Student: The target is an exodeoxyribonuclease from an unclassified Caudoviricetes virus, possibly one domain of it.

Target sequence: MNHIMLDFETLDTKPSAVVMSVGIVAFDPLANDTIETLRNDPHRKLYLNLQFDDQIKNGRTISEDTIRWWFEDKLAESRSKLKSTDLVSTPLALTLIDNFILKHDIRYSWGNGSDFDNAIYDDLHRTFNRLNRIKYKNKRCARTIFGMTKKKYNPKDYNILEHDAIEDCYFQILRLQDMFRNHLTGIDFS

Starting minibinder: MRRRYFAKLLAHLALVLGWDLAREVDRLWEAGREEEAKAIFRKYGAVEPFAEEAEDFDAPDDRR

In silico complex, binder last:
């Protein structure tokens, strides 16, 4: 399993966005996970809450519109998961992610949107003067795959807490595995 | 008021002190009760991390 799903919860929609939390889950796109196999395996994931002061001091951006979106009543549960304590500095978070990538021999990174998670991850590395270990040609977009058929997925059917970094990773993985198992068969990731 | 500075102050309130407090400050500000909102920012010392942004405080409102 040398793929990761990335999800960021952010205070802006640009690649320069301040990142509040990071969800990363190692997976095999051709496996048959369940929500239980994902939730119950601590070795396959990182779930980090980040300090924001170091990002702001280094020019990362915050949008009033994005903050006001987080105020919406429908987001009450997911914003309750955003911690104000036990925050990781951004340089340390990048080191932890690099170590995770090395530990799992990760080759591919997925996000839900070609211009979001992978772009933010690249721009975090630029901001803190680091090199992203994932090669540009190995970046994948889950939304592209979901758009190739008429199949629809409801997060409620999977008991997913939307807009929580790690929960969104689980949902994207489960959808990808169903797509490749049942709707887009014969894919070779070698 | 500098819209960039306001966003950073709201983020500080939300992440450090709580989302409910940040939401209340935003509500006061949008209702035109700016001095009450500013008093909350001053009371909680939320401006310290953003002090280097003070020169932008009077910039024209150019937020999207």

How does this binder sit?

Tutor: Every structure and outcome here comes from computation, with nothing measured experimentally. On the binder's first helix, Ala7, Leu10 and Ala11 cover target Ile62 and Ile67, while Leu15 and Val16 meet target Phe52. On its second, Trp19 nestles among target Met20, Trp70, Phe71, Arg79 and Leu82. Salt bridges join binder Arg3 to target Glu64, binder Arg23 to target Asp73, and binder Asp26 and Glu30 to target Arg68. This is the template until a design outranks it.

Student: What do W19F and R23D do?

Tutor: The design ranks worse, and no reliable pose emerges. Phenylalanine probably fills less of the tryptophan's site, and aspartate would face the like charge of target Asp73. Either mutation could be responsible.

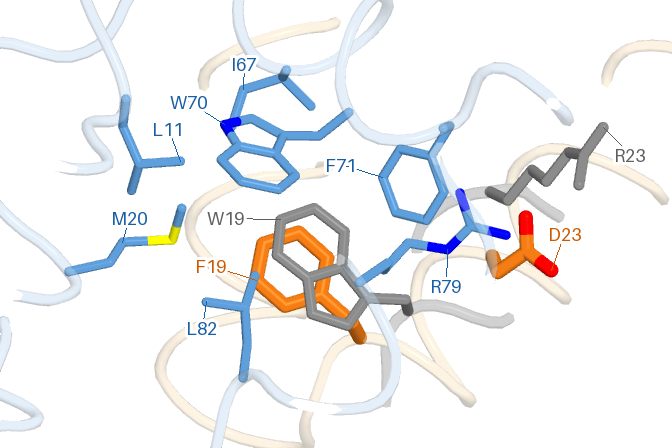
W19F and R23D near target Met20, Trp70, Phe71 and Arg79, with old side chains gray, new ones orange and target residues blue. Throughout, dashed lines are the polar contacts of just the one model drawn; the text goes by what most predictions agree on, which may be fewer bonds.

Student: And V16I with D26V?

Tutor: Predicted affinity decreases, with the binder's placement uncertain. Valine cannot keep binder Asp26's salt bridge to target Arg68, and the larger isoleucine may fit less well against target Phe52.

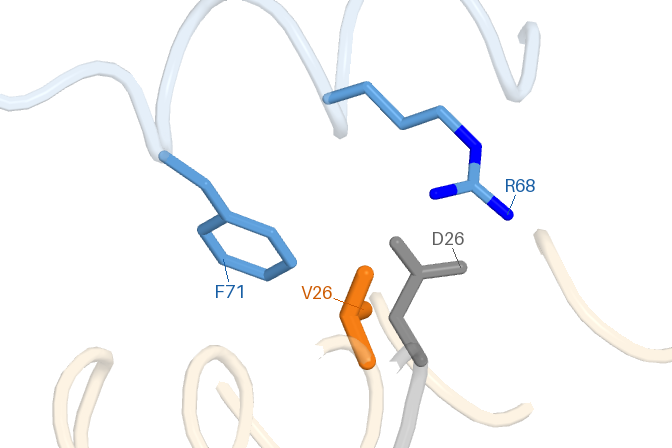
D26V beside target Arg68 and Phe71.

Student: What about A7Q and F50L?

Tutor: This is expected to be a weaker binder. Without a dependable pose, I can only infer that polar glutamine suits target Ile62 poorly, or that leucine covers target Ile56 less well than Phe50 in the binder's loop does.

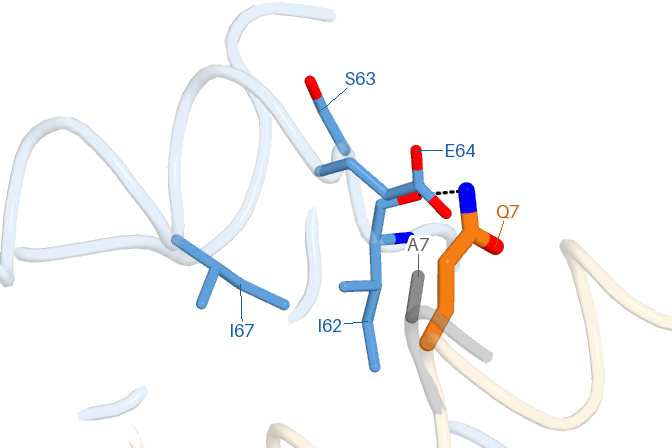
A7Q near target Ile62, Glu64 and Ile67.

Student: How does R23K fare?

Tutor: It ranks about the same, so the template stays. Like arginine, lysine lies against target Phe71, hydrogen-bonds to its backbone and pairs with target Asp73, despite the positive target Arg79 nearby. Either long, positive side chain seems to serve.

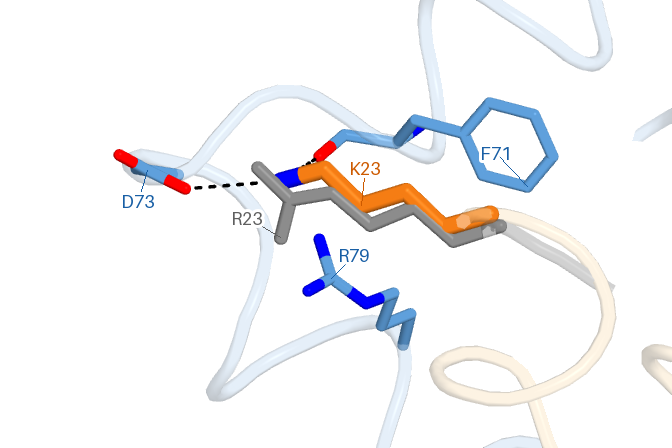
R23K with target Phe71, Asp73 and Arg79.

Student: What happens with L10Q and V16E?

Tutor: The modelled interface deteriorates, leaving no trustworthy pose. Binder Leu10 and Val16 rest on target Ile67 and Phe52 respectively, and polar replacements would probably shed water there without finding hydrogen-bond partners.

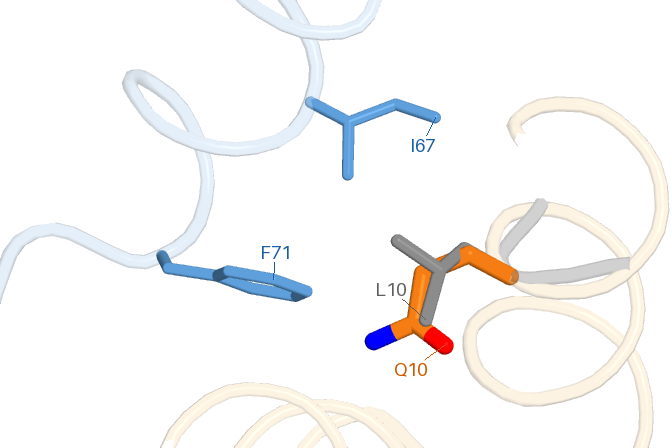
L10Q beside target Ile67 and Phe71.

Student: And R23E together with D26E?

Tutor: The design ranks worse, and its contacts are uncertain. Reversing the charge beside target Asp73 is a plausible cause, although the longer acid at binder position 26 might also meet target Arg68 awkwardly.

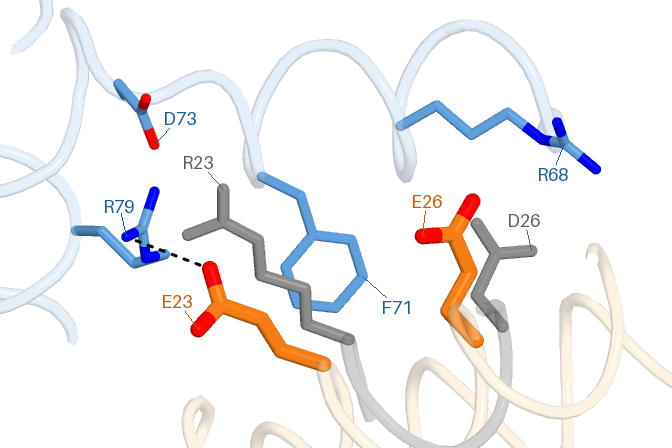
R23E and D26E near target Arg68, Phe71, Asp73 and Arg79.

Student: What comes of E30Y and R64T?

Tutor: Predicted affinity is essentially unchanged, and neither is kept. Binder Tyr30 replaces the salt bridge to target Arg68 with a hydrogen bond and packing, apparently an even trade. Binder position 64, in a loop, has no lasting target contact either way.

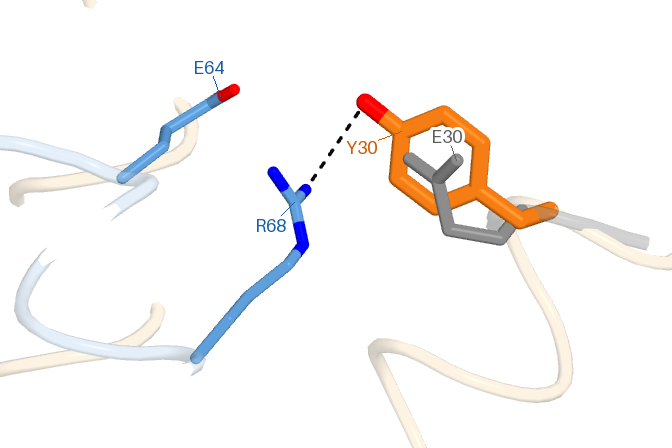
E30Y with target Glu64 and Arg68.

Student: How about L15Q with R23K?

Tutor: The modelled interface improves, and this becomes the template. Binder Leu15 only packs against target Met20 and Phe52. Gln15 lies against target Phe52 and Leu87, and hydrogen-bonds to the backbone of Phe52 and Asp53 and to the Asp53 side chain. Binder His12 also gains a hydrogen bond to that aspartate, and binder Trp19 reaches target Phe52. Since R23K alone is neutral, glutamine probably earns the gain by satisfying polar groups that leucine cannot.

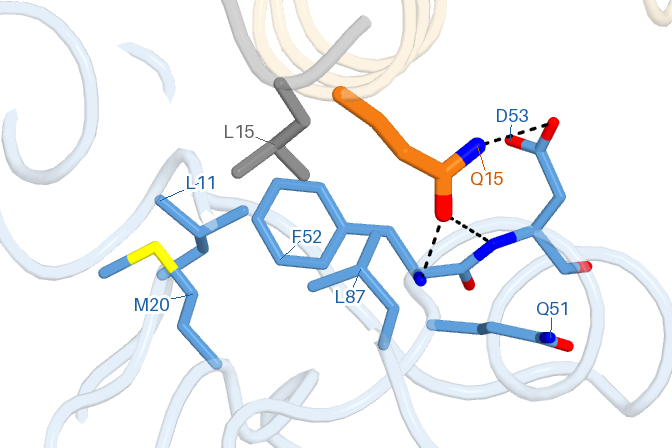
L15Q among target Met20, Phe52, Asp53 and Leu87.

Student: What do A11Y and K23H do?

Tutor: The design ranks far worse, with no credible pose. Binder Ala11 sits in light contact with target Leu11, Phe52, Ile56, Ile62 and Ile67, a space probably too tight for tyrosine. Histidine, shorter than lysine and mostly neutral, may also lose the bridge to target Asp73.

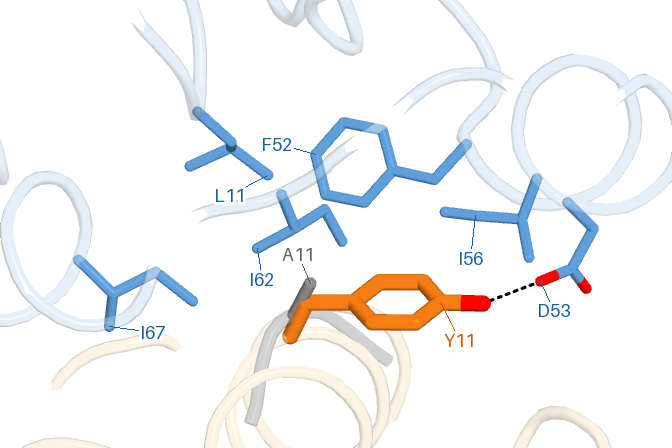
A11Y among target Leu11, Phe52, Ile56, Ile62 and Ile67.

Student: And F6A alone?

Tutor: The modelled interaction gets weaker. Binder Phe6 only grazes target Glu64 and Arg68, and alanine still brushes Glu64, so direct contacts explain little. Elsewhere, binder His12 loses its bond to target Asp53, binder Gln15 its bond to that residue's backbone, and binder Trp19 its packing on target Phe52. The ring may help seat the helices.

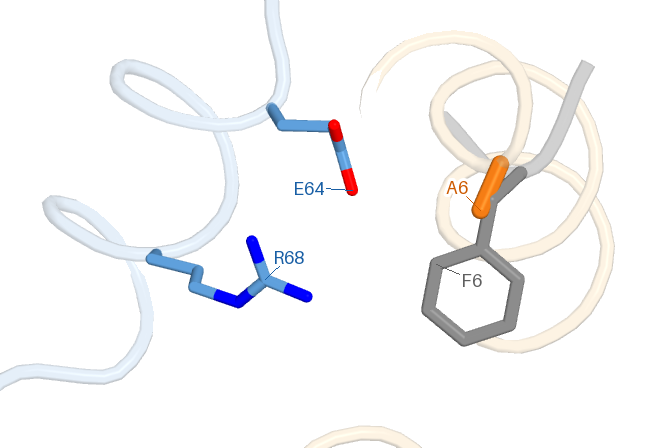
F6A near target Glu64 and Arg68.

Student: What does P49R do?

Tutor: Predicted affinity increases, and the template takes this mutation. In the previous template, binder Pro49 has no persistent contact. Arginine lies against target Asp53 and forms a salt bridge with it, which seems to outweigh the like charge of target Lys57. Meanwhile, binder Gln15 trades its Asp53 bonds for one to the backbone of target Leu50.

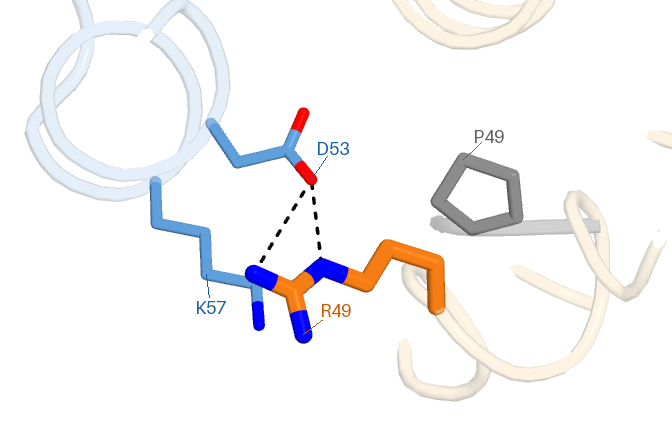
P49R beside target Asp53 and Lys57.

Student: What about A11Y with Q15Y?

Tutor: This is expected to be a much weaker binder, and it cannot be placed reliably. Tyrosine probably disrupts binder Gln15's bonds to the target backbone. Both designs containing A11Y fall steeply, which suggests crowding, though neither isolates it.

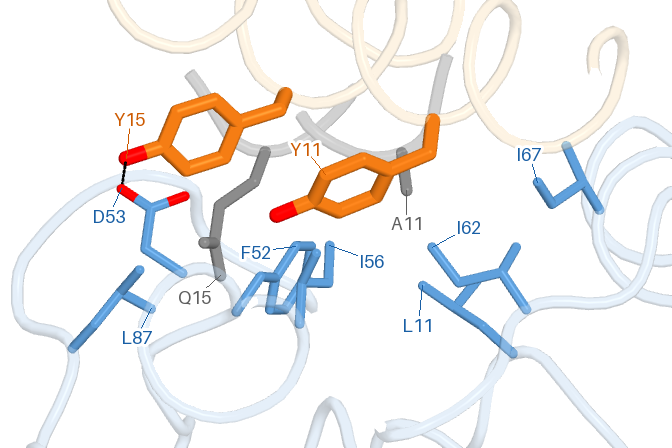
Q15Y and A11Y near target Phe52, Asp53, Ile62 and Leu87.

Student: And R3K with D26F?

Tutor: The modelled interface deteriorates sharply. Binder Lys3 hardly reaches target Glu64, where arginine forms a salt bridge. Binder Phe26 rests on target Arg68 and Phe71 but lacks aspartate's charge pairing. The packing apparently cannot repay the lost bridges.

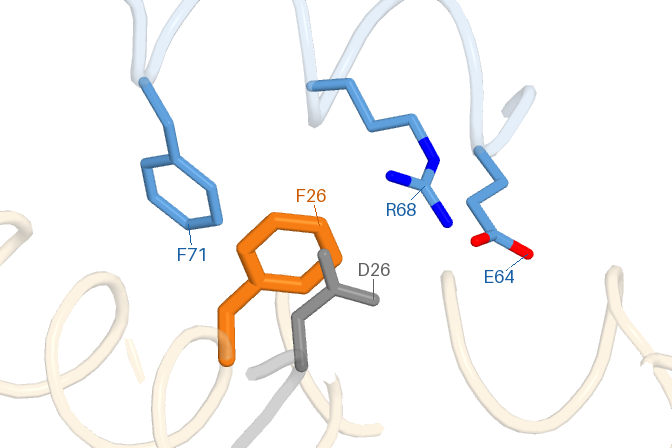
D26F with target Glu64, Arg68 and Phe71.

Student: How do H12R and R49N fare?

Tutor: The design ranks worse. Binder Arg12 turns histidine's hydrogen bond with target Asp53 into a salt bridge and touches target Ile56, but binder Asn49 gives up the loop's bridge and only skims Asp53. The loop may lose more than the helix gains, although the effects cannot be separated.

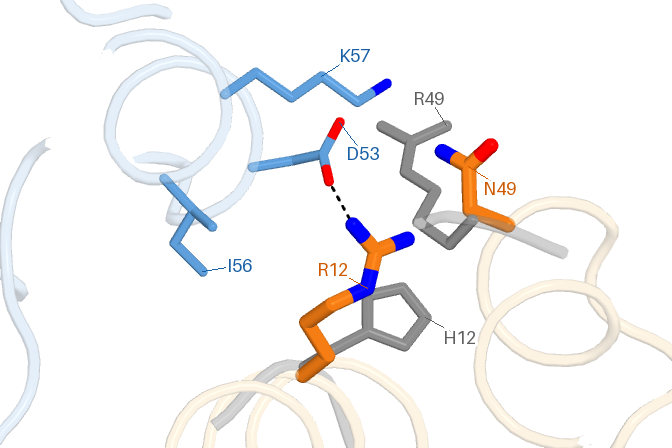
H12R and R49N near target Asp53, Ile56 and Lys57.

Student: What happens with W19V and A22V?

Tutor: Predicted affinity decreases greatly, and no convincing pose remains. Valine is probably too small to span binder Trp19's site between target Met20, Trp70 and Phe71. At binder position 22 it may crowd target Phe71, and it generally suits helices less than alanine does.

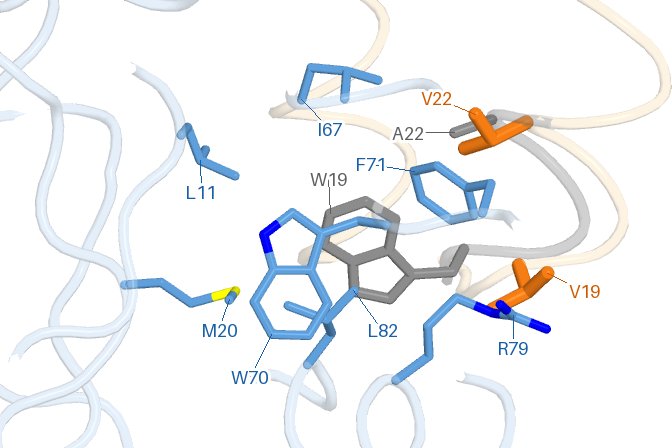
W19V and A22V among target Met20, Trp70, Phe71 and Leu82.

Student: And L17I?

Tutor: The modelled interaction holds about level, and the template stays. Neither side chain at this binder position engages the target steadily, which probably explains the indifference.

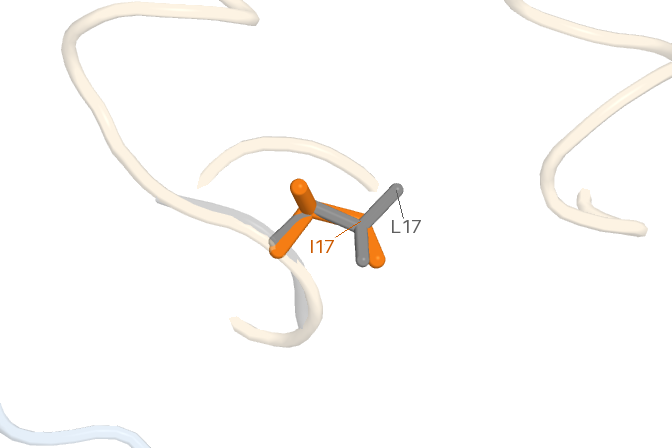
L17I, with no target residue close enough to draw.

Student: What do A7L and R49S do?

Tutor: The modelled interaction gets stronger, and both are kept. Binder Leu7 packs against target Ile62 and Glu64, where the template's alanine meets only Ile62. Binder Ser49 loses the bridge to target Asp53, but makes a backbone hydrogen bond to target Lys57 and removes the like charge beside it. Binder Gln15 regains its Asp53 bonds, and binder Trp19 again meets target Phe52. Either mutation, or both, could drive the gain.

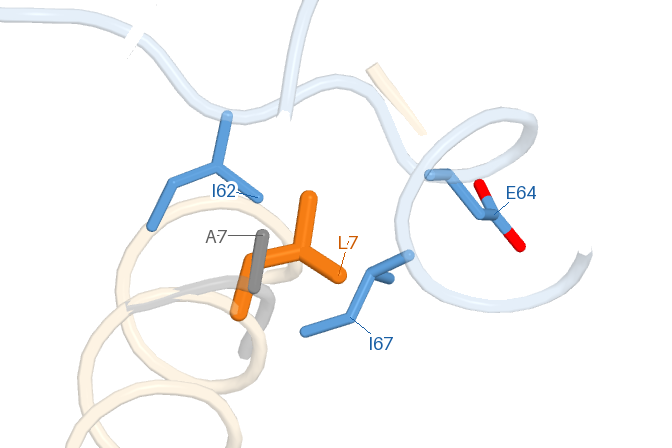
A7L beside target Ile62, Glu64 and Ile67.

Student: Which design is best overall?

Tutor: That one, carrying A7L, L15Q, R23K and P49S relative to the start. It ranks far better than the starting design, and its interface is predicted with confidence.

Final sequence: MRRRYFLKLLAHLAQVLGWDLAKEVDRLWEAGREEEAKAIFRKYGAVESFAEEAEDFDAPDDRR

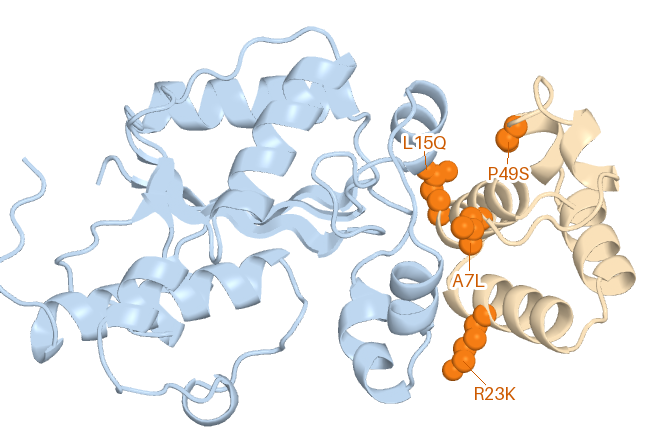
The whole final complex, with the target pale blue, the binder pale orange and side chains that differ from the start as orange spheres.

Student: So what does this target want from a binder?

Tutor: The predictions favor a nonpolar center: binder Trp19 in the site around target Trp70 and Phe71, leucines at binder positions 7 and 10 against target Ile62 and Ile67, binder Phe50 over target Ile56, and small residues at binder positions 11 and 22.

Around it they favor matched polar partners. Binder Gln15 and His12 supply hydrogen bonds around target Asp53, and binder position 49 can engage target Asp53 or Lys57. Binder Arg3 faces target Glu64, lysine or arginine at binder position 23 faces target Asp73, and binder Asp26 faces target Arg68. Binder Phe6 is worth keeping despite its light contact.

They disfavor shrinking binder Trp19, bulk at position 11, polar residues at 10 and 16, an acid at 23, and losing the bridges at 3 and 26. These warnings come from paired mutations, so each one's share remains an inference.